# Mutating a nanobody against a Pontibacter response regulator domain

The target was a response regulator receiver domain-containing protein from Pontibacter.

Target sequence: MNKLTNILLVDDDPIANYVNKTLLEKIDGVEQVTTAPNGKVALQLLEQQTSPNNTPDLILLDINMPVMNGIEFMQAYKELAIEGKETIKVIILTTSNHPRDLACFTDLPIAGFLNKPLTSGKISGLLDEHFPA

Starting nanobody, numbered sequentially: QVQLVESGGGLVQAEGSLRLSCLVSGDTSNAIMMGWYRQAPGKQREFVARIFESGSTYYADSVRGRFTISKDNSKKTLYLQMGSLQPEDTAVYYCRLDSFRAYWGQGTQVTVSS

The predicted pose of the binder on its target:
């Protein structure tokens, strides 16, 4: 039974990161919410993790970011060799109907999508699907 | 939880038509896109058609102009209208919905005889 303990939130908007981190920290059992402003920083954080206990259980990934966007991150992530990778749930955060961008993820190792904004109700739906009690 | 049930498959003569239906049940408030995939014997499952919540549609090149994807939100049903069917369209057709996770139906067999 996988518990949701560690979350990696990848978004270039510092206001969104603050609001979403605050919401995520209210989830029972969550011990750490780490933010990254783009895919490159997120990838570096994952590469620094050498223990399964420090590997995130959930990655919330925005699509449009500078330096390394969500599509580029997923392409690099697909090739990344880290312990515990197969248990990580990657959820794509989407703000609009950009069909071309959304379709790119159907062949990548994602768990699913979440339509922004992040709300308590949507968090509950995500937990029910991927981290059931 | 979301459940998907396909229907409308069967045996049809070449150049014939079929309409597939996919009945959707459960909470679809976070649904992002829906689509049809197919898998022929001994082949990988392949994309056929996709419809987004915006109404935008996309088709695989092999079916463009012959197949039409649509949905009826009041009936919670996704459709695939298949025209000008050929033997190479023979496959199990799967409905897919993308939300907090990908949901798949059990599939419906389409067989096109020459």
């Amino acid at each position: 039974m996988n518990k949701l303990t560690n979350i990696l939130l990848v978004d270039d908007d510092p206001i969104a990161n603050y609001v979403n981190k605050t919401l995520l920290e209210k989830i029972d059992g969550v011990e750490q919410v780490t933010t990254a402003p783009n895919g490159k920083v997120a990838l570096q954080l994952l590469e620094q993790q050498t223990s399964p206990n420090n590997t995130p259980d959930l990655i919330l990934l925005d699509i449009n970011m500078p330096v390394m966007n969500g599509i580029e991150f997923m392409q690099a992530y697909k090739e990344l060799a880290i312990e515990g990778k197969e248990t990580i749930k990657v959820i794509i955060l989407t703000t609009s109907n950009h069909p071309r961008d959304l379709a790119c993820f159907t062949d990548l190792p994602i768990a699913g999508f979440l339509n922004k904004p992040l709300t308590s109700g949507k968090i509950s739906g995500l937990l029910d699907e991927h981290f059931p009690a | 939880q979301v459940q998907l049930v396909e229907s409308g498959g069967g045996l049809v003569q070449a150049e014939g038509s079929l309409r597939l239906s996919c009945l959707v049940s459960g909470d679809t408030s976070n649904a992002i896109m829906m689509g049809w995939y197919r898998q022929a014997p001994g082949k990988q499952r392949e994309f056929v058609a996709r419809i987004f919540e915006s109404g935008s549609t996309y088709y695989a090149d092999s079916v463009r102009g012959r197949f039409t994807i649509s949905k009826d939100n009041s009936k919670k049903t996704l459709y695939l209208q298949m025209g000008s069917l050929q033997p190479e369209d023979t496959a199990v057709y799967y409905c897919r919905l993308d939300s907090f996770r990908a949901y798949w139906g059990q599939g419906t067999q389409v067989t096109v005889s020459s």

All structures and binding changes described here were predicted by computer, and none was measured experimentally.

## 1. Y58→F + Y103→F

Binder Y58, in CDR2, rested against target P99, while Y103, in CDR3, contacted and hydrogen-bonded to target E129. The design was predicted to bind much worse than its parent, the starting nanobody, and could not be placed reliably. Both mutations removed a hydroxyl, but only Y103 had a hydrogen bond to lose, making it the likelier cause.

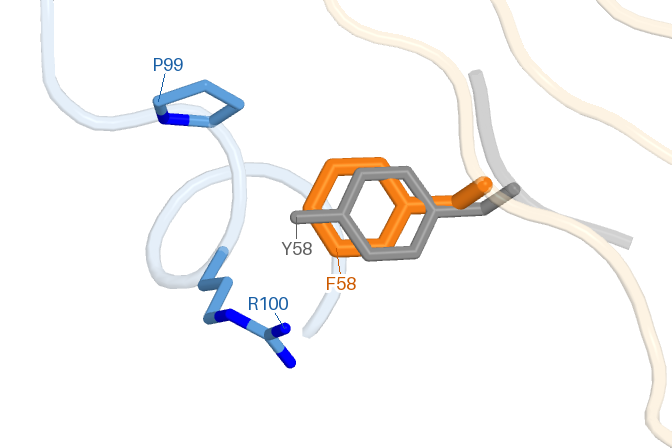
Y58→F beside target P99 and R100, with the old side chain gray, the new one orange and target residues blue. Here and below, any dashes link polar atoms that lie close in one sampled model; the text goes by what most predictions agree on, which may be fewer bonds.

## 2. I32→P + F52→W

I32, in CDR1, lay against target F113 and N115, and F52, in CDR2, against target P99 and L102. Together these mutations were predicted to diminish binding sharply, leaving the pose uncertain. Proline may have distorted CDR1, or tryptophan may have been too bulky against the target helix.

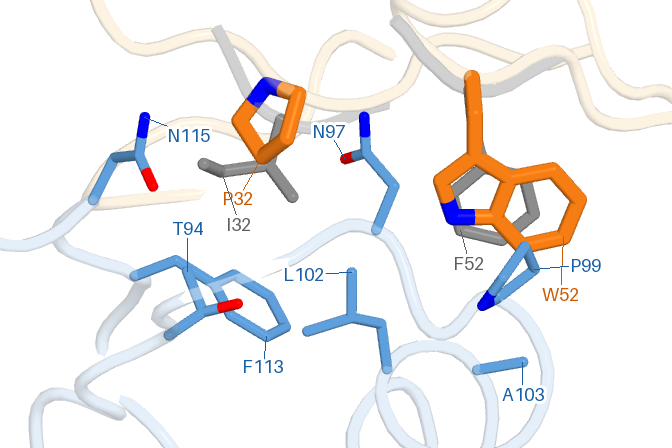
I32→P + F52→W, overlaid on the parent's pose, near target P99, L102, F113 and N115.

## 3. N30→G + F100→L

N30, in CDR1, hydrogen-bonded to the backbone of target F113 and N115. Binder F100, in CDR3, nestled among target L114, K122, G125, L126 and E129, its backbone bonding to H130. Predicted binding fell steeply, and no dependable complex emerged. Glycine cannot make side-chain hydrogen bonds, and leucine offers less surface than a phenyl ring, so either loss could have mattered.

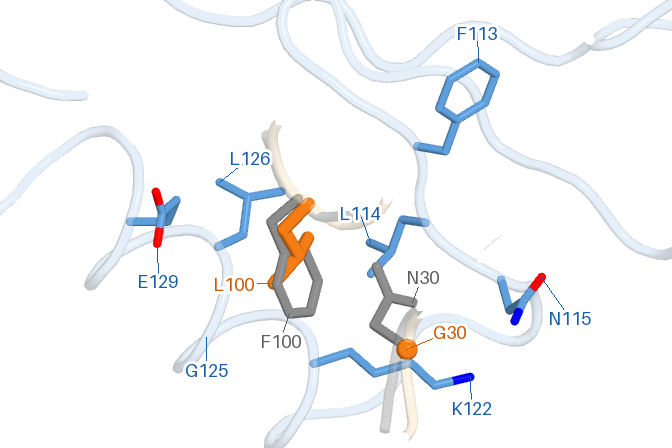
N30→G + F100→L with target F113, L114, N115 and L126.

## 4. F52→R + D98→E

F52 covered target P99 and L102, and D98, in CDR3, leaned on target F113. This design was predicted to bind far worse, with no trustworthy placement. Arginine was probably a poor match for that nonpolar patch, although the longer acid at binder position 98 may also have interfered.

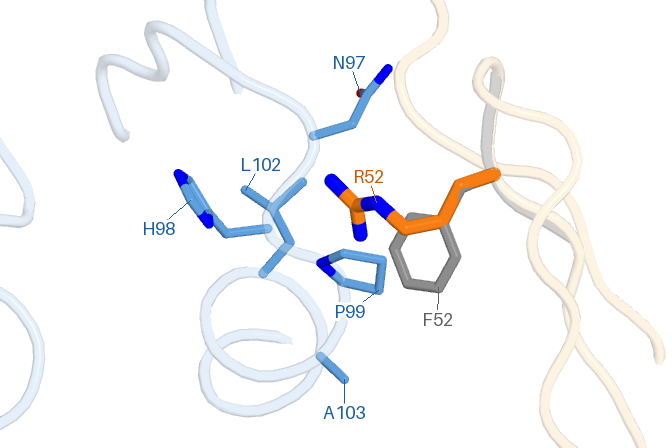
F52→R, overlaid on the parent's pose, near target P99, L102 and A103.

## 5. N30→Y + F100→I

N30 held the backbone of the target strand, and F100 filled the space between that strand and the last helix. The pair was predicted to diminish binding greatly, and the binding mode became unclear. Tyrosine likely could not reproduce the short amide's bonds, nor branched isoleucine the flat ring's fit.

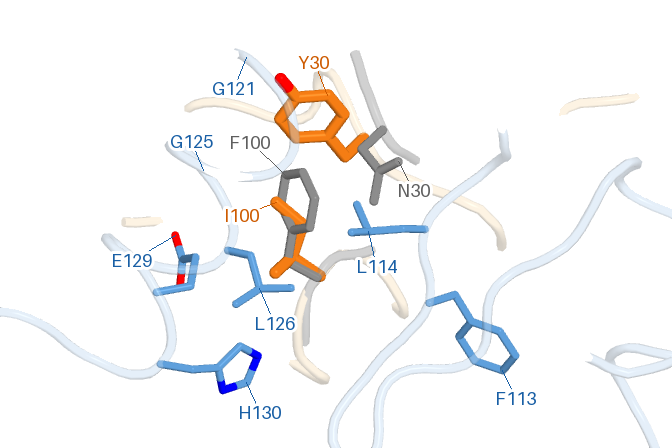
N30→Y + F100→I with target F113, L114, G125 and L126.

## 6. S54→N + F100→W

S54, in CDR2, had no consistent partner, whereas F100 sat against target L114 and the last helix. The result was predicted to bind much worse, and its pose was unreliable. Suspicion fell mainly on tryptophan, which might overfill a site suited to phenylalanine.

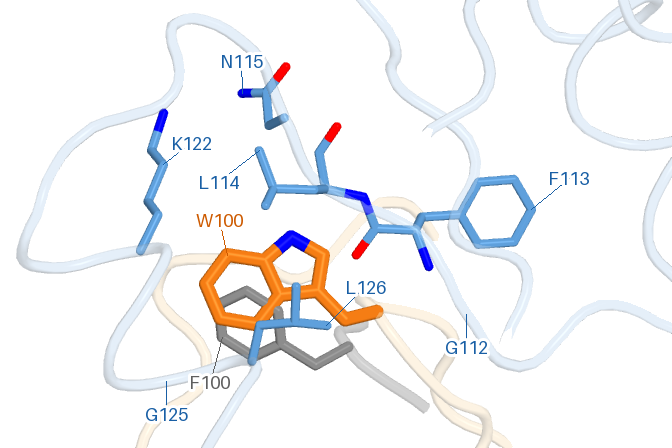
F100→W, overlaid on the parent's pose, among target L114, K122, G125 and L126.

## 7. I32→V + S54→D

I32 touched target F113 and N115, while S54 made no lasting contact. These mutations were predicted to boost binding, and the design became the parent. V32 kept F113 and exchanged N115 for L102, binder M33 also reached L102, and D54 grazed target P99. The smaller valine may have let CDR1 settle onto the hydrophobic surface, though its effect could not be separated from the aspartate's.

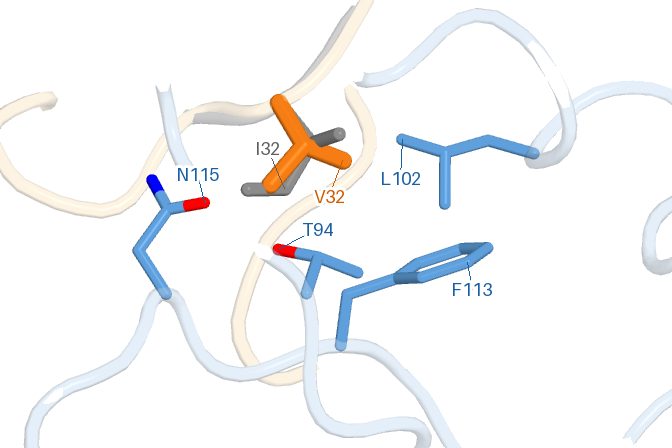
I32→V with target T94, L102, F113 and N115.

## 8. N30→F + E53→M

N30 still bonded to the backbone of target F113 and N115, and E53, in CDR2, had no regular partner. Compared with the new parent, the design was predicted to bind far worse. F30 lay against target K122 instead, M53 found no stable contact, and binder Y103 lost its packing with target E129. A nonpolar contact was apparently a poor trade for the backbone hydrogen bonds.

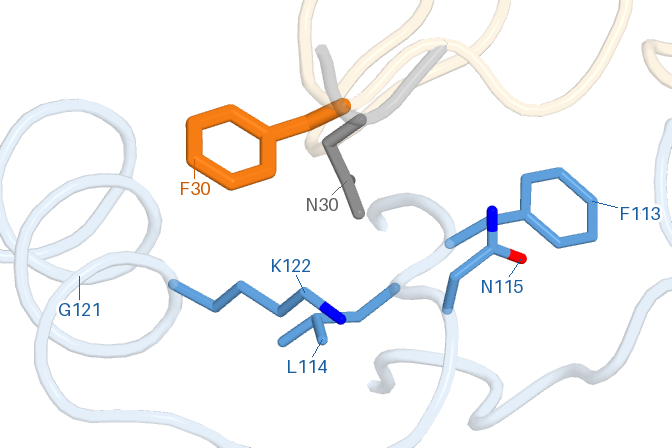
N30→F near target F113, N115 and K122.

## 9. F100→L + Y103→H

Both original CDR3 rings met the target's last helix, with Y103 hydrogen-bonding to E129. Replacing them was predicted to diminish binding substantially. L100 kept most of the old contacts but lost target K122, and H103 did not reliably reach the target. Binder N30 also lost its backbone bonds, suggesting that smaller CDR3 side chains loosened the interface as far away as CDR1.

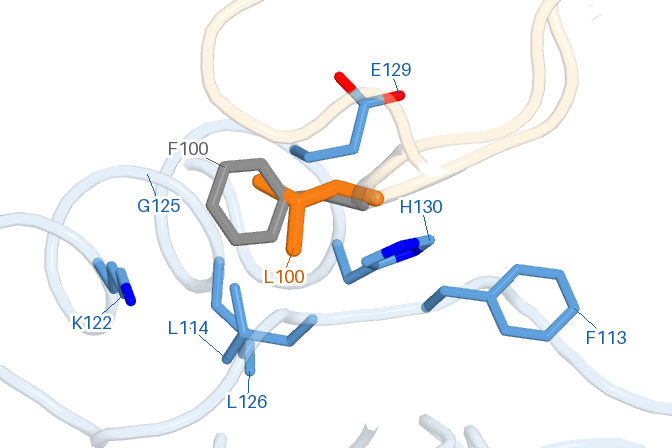
F100→L among target L114, K122, L126 and E129.

## 10. N30→G + Y103→P

N30 and Y103 supplied hydrogen bonds to the target strand and to target E129, respectively. The model predicted much worse binding and did not settle on a convincing pose. Neither new side chain could supply those bonds, which probably explained the loss.

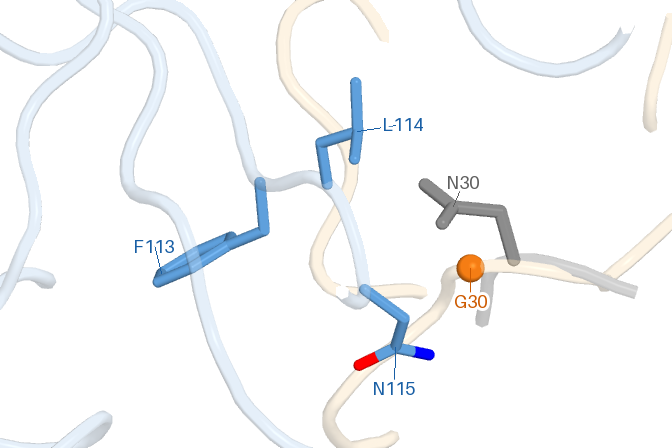
N30→G, overlaid on the parent's pose, beside target F113, L114 and N115.

## 11. S99→Y + F100→K

Binder S99, in CDR3, made a backbone-to-backbone hydrogen bond with target F113, next to the F100 ring. This pair was predicted to bind far worse, with no credible docking. Lysine would bring a charge into a largely hydrophobic site, and tyrosine may have crowded the backbone pairing.

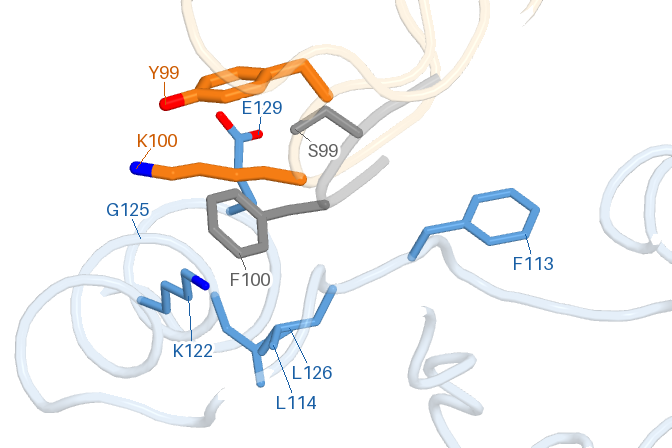
S99→Y + F100→K, overlaid on the parent's pose, near target F113, L114 and L126.

## 12. A31→Q + S99→G

A31, in CDR1, only brushed target N115, and S99 paired with the backbone of target F113. A large drop in binding was predicted, and the complex was poorly defined. Glycine could in principle keep the backbone bond, but its flexibility may have unsettled CDR3. Glutamine might also have lacked room.

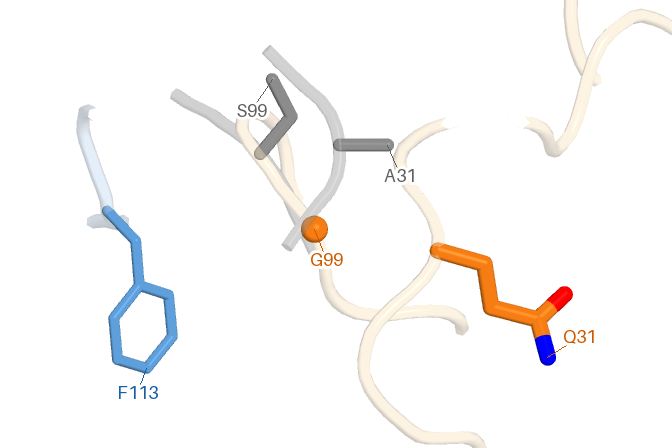
A31→Q + S99→G beside target F113.

## 13. S56→D + S99→E

S56, in CDR2, had no steady partner, while S99 bonded to the main chain of target F113. The added acids were predicted to diminish binding severely, leaving the placement in doubt. Together with the tyrosine and glycine designs, this hinted that serine's size and conformational preferences suited the backbone pairing, though position 99 was never changed alone.

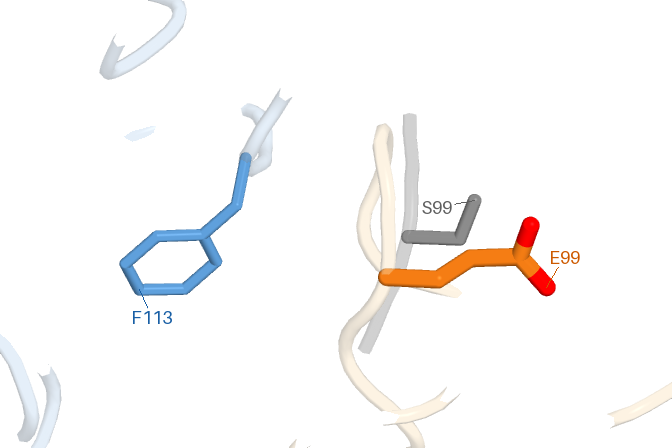
S99→E beside target F113.

## 14. E53→D + D98→G

E53 made no persistent contact, and D98 lay against target F113. The design was predicted to bind much worse and had no well-defined pose. Glycine removed the side chain touching F113 and may have loosened CDR3, but a role for position 53 in shaping CDR2 could not be excluded.

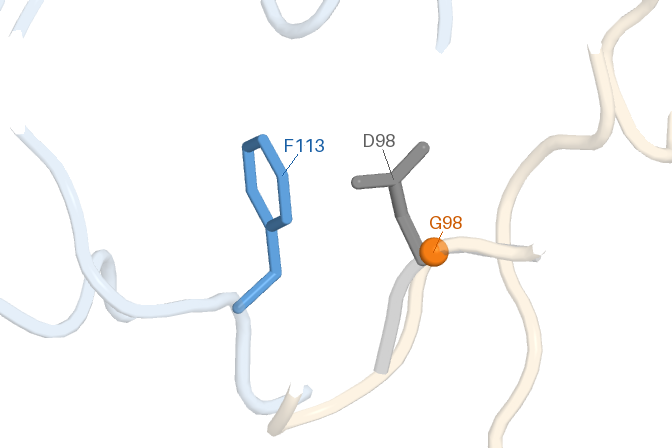
D98→G beside target F113.

## 15. D54→E + Y58→M

In the parent, D54 skimmed target P99, and Y58 now only grazed target R100. This combination was predicted to bind better and was carried forward as the parent. E54 rested properly against P99, and M58 contacted target A103. Glutamate's extra methylene and methionine's flexibility plausibly fitted CDR2 more closely to this helix, though neither was tested alone.

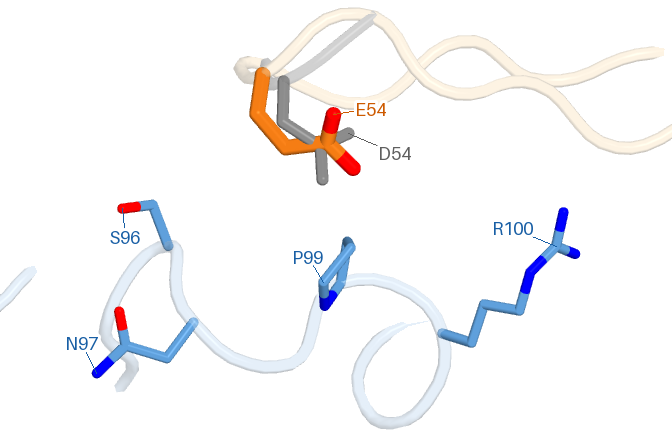
D54→E with target S96, N97, P99 and R100.

## 16. V32→F + S56→D

V32 sat on target L102 and F113, and S56 lightly touched target P99. Binding was predicted to be far worse. F32 kept both partners and added target T94, L114 and N115, while D56 had no consistent contact. The wider contacts did not explain the loss. The ring may have wedged the surfaces apart, or the aspartate, also present in design 13, may have been responsible.

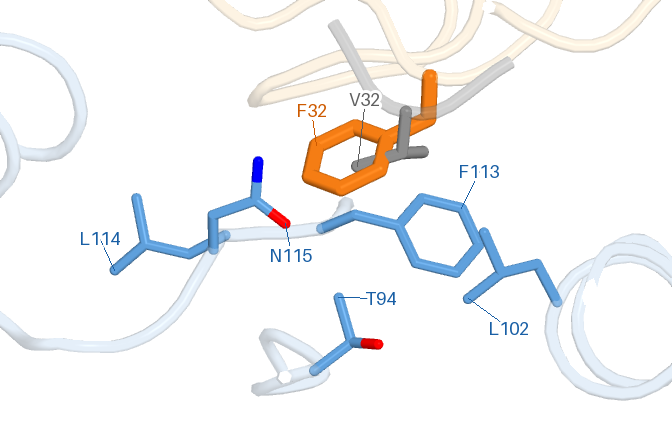
V32→F among target T94, L102, F113, L114 and N115.

## 17. R50→K + Y103→A

R50, in CDR2, made glancing contact with target A103 and T106, and binder Y103 hydrogen-bonded to target E129. The mutations were predicted to diminish binding markedly, and the pose could not be trusted. Losing the tyrosine was the likelier cause, consistent with the other replacements there, though lysine may have contributed.

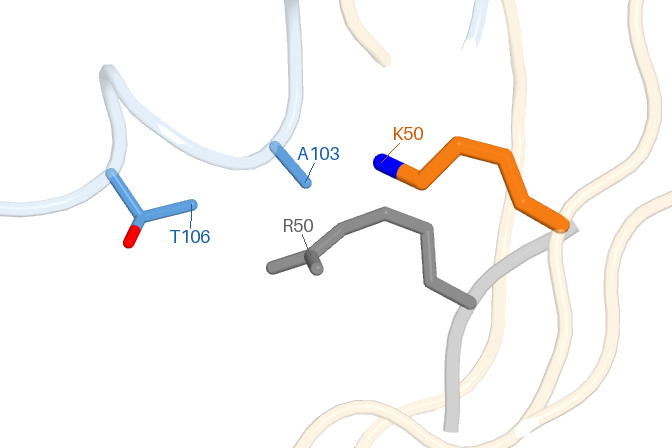
R50→K near target A103 and T106.

## The final design

Design 15 was the best overall, carrying I32→V + S54→E + Y58→M relative to the start. It was predicted to bind far better than the starting nanobody, with a confidently modelled interface.

Final sequence: QVQLVESGGGLVQAEGSLRLSCLVSGDTSNAVMMGWYRQAPGKQREFVARIFEEGSTMYADSVRGRFTISKDNSKKTLYLQMGSLQPEDTAVYYCRLDSFRAYWGQGTQVTVSS

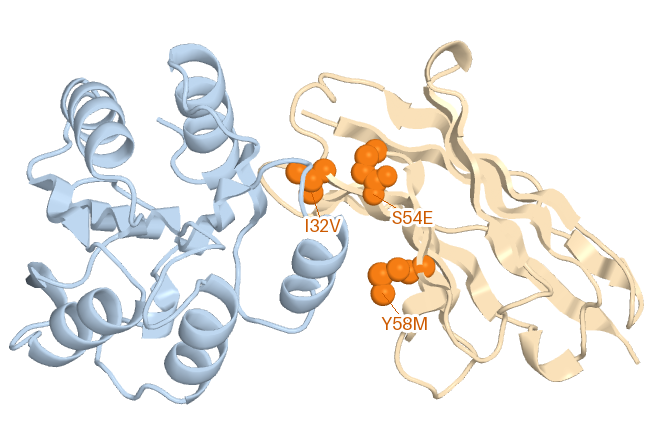
The final complex, with the target pale blue, the binder pale orange and side chains that differ from the start as orange spheres.

## What this target wants from a binder

The predictions favored hydrogen bonds to the backbone of the target's F113–N115 strand, flanked by close hydrophobic contacts. Binder N30 supplied a short amide, S99 and F100 bonded through their own backbones, and D98 lay against target F113.

At the target's last helix, the preferred binder side chains were phenylalanine at 100, lodged beside target L114 and L126, and tyrosine at 103, hydrogen-bonded to target E129. Binder R101 formed a salt bridge with E129 in the final model, though it was never varied.

Around target P99, L102 and A103, the predictions favored a compact V32 alongside M33, the ring of F52, and the flexible E54 and M58. The backbone of binder T57 also bonded to target R100.

The predictions argued against replacing binder N30, F52, D98, S99, F100 or Y103, against proline or phenylalanine at 32, and against aspartate at 56. Because every design changed two residues, these preferences remained inferences. The predicted gains came from refining contacts while leaving the hydrogen-bonding residues and CDR3 intact.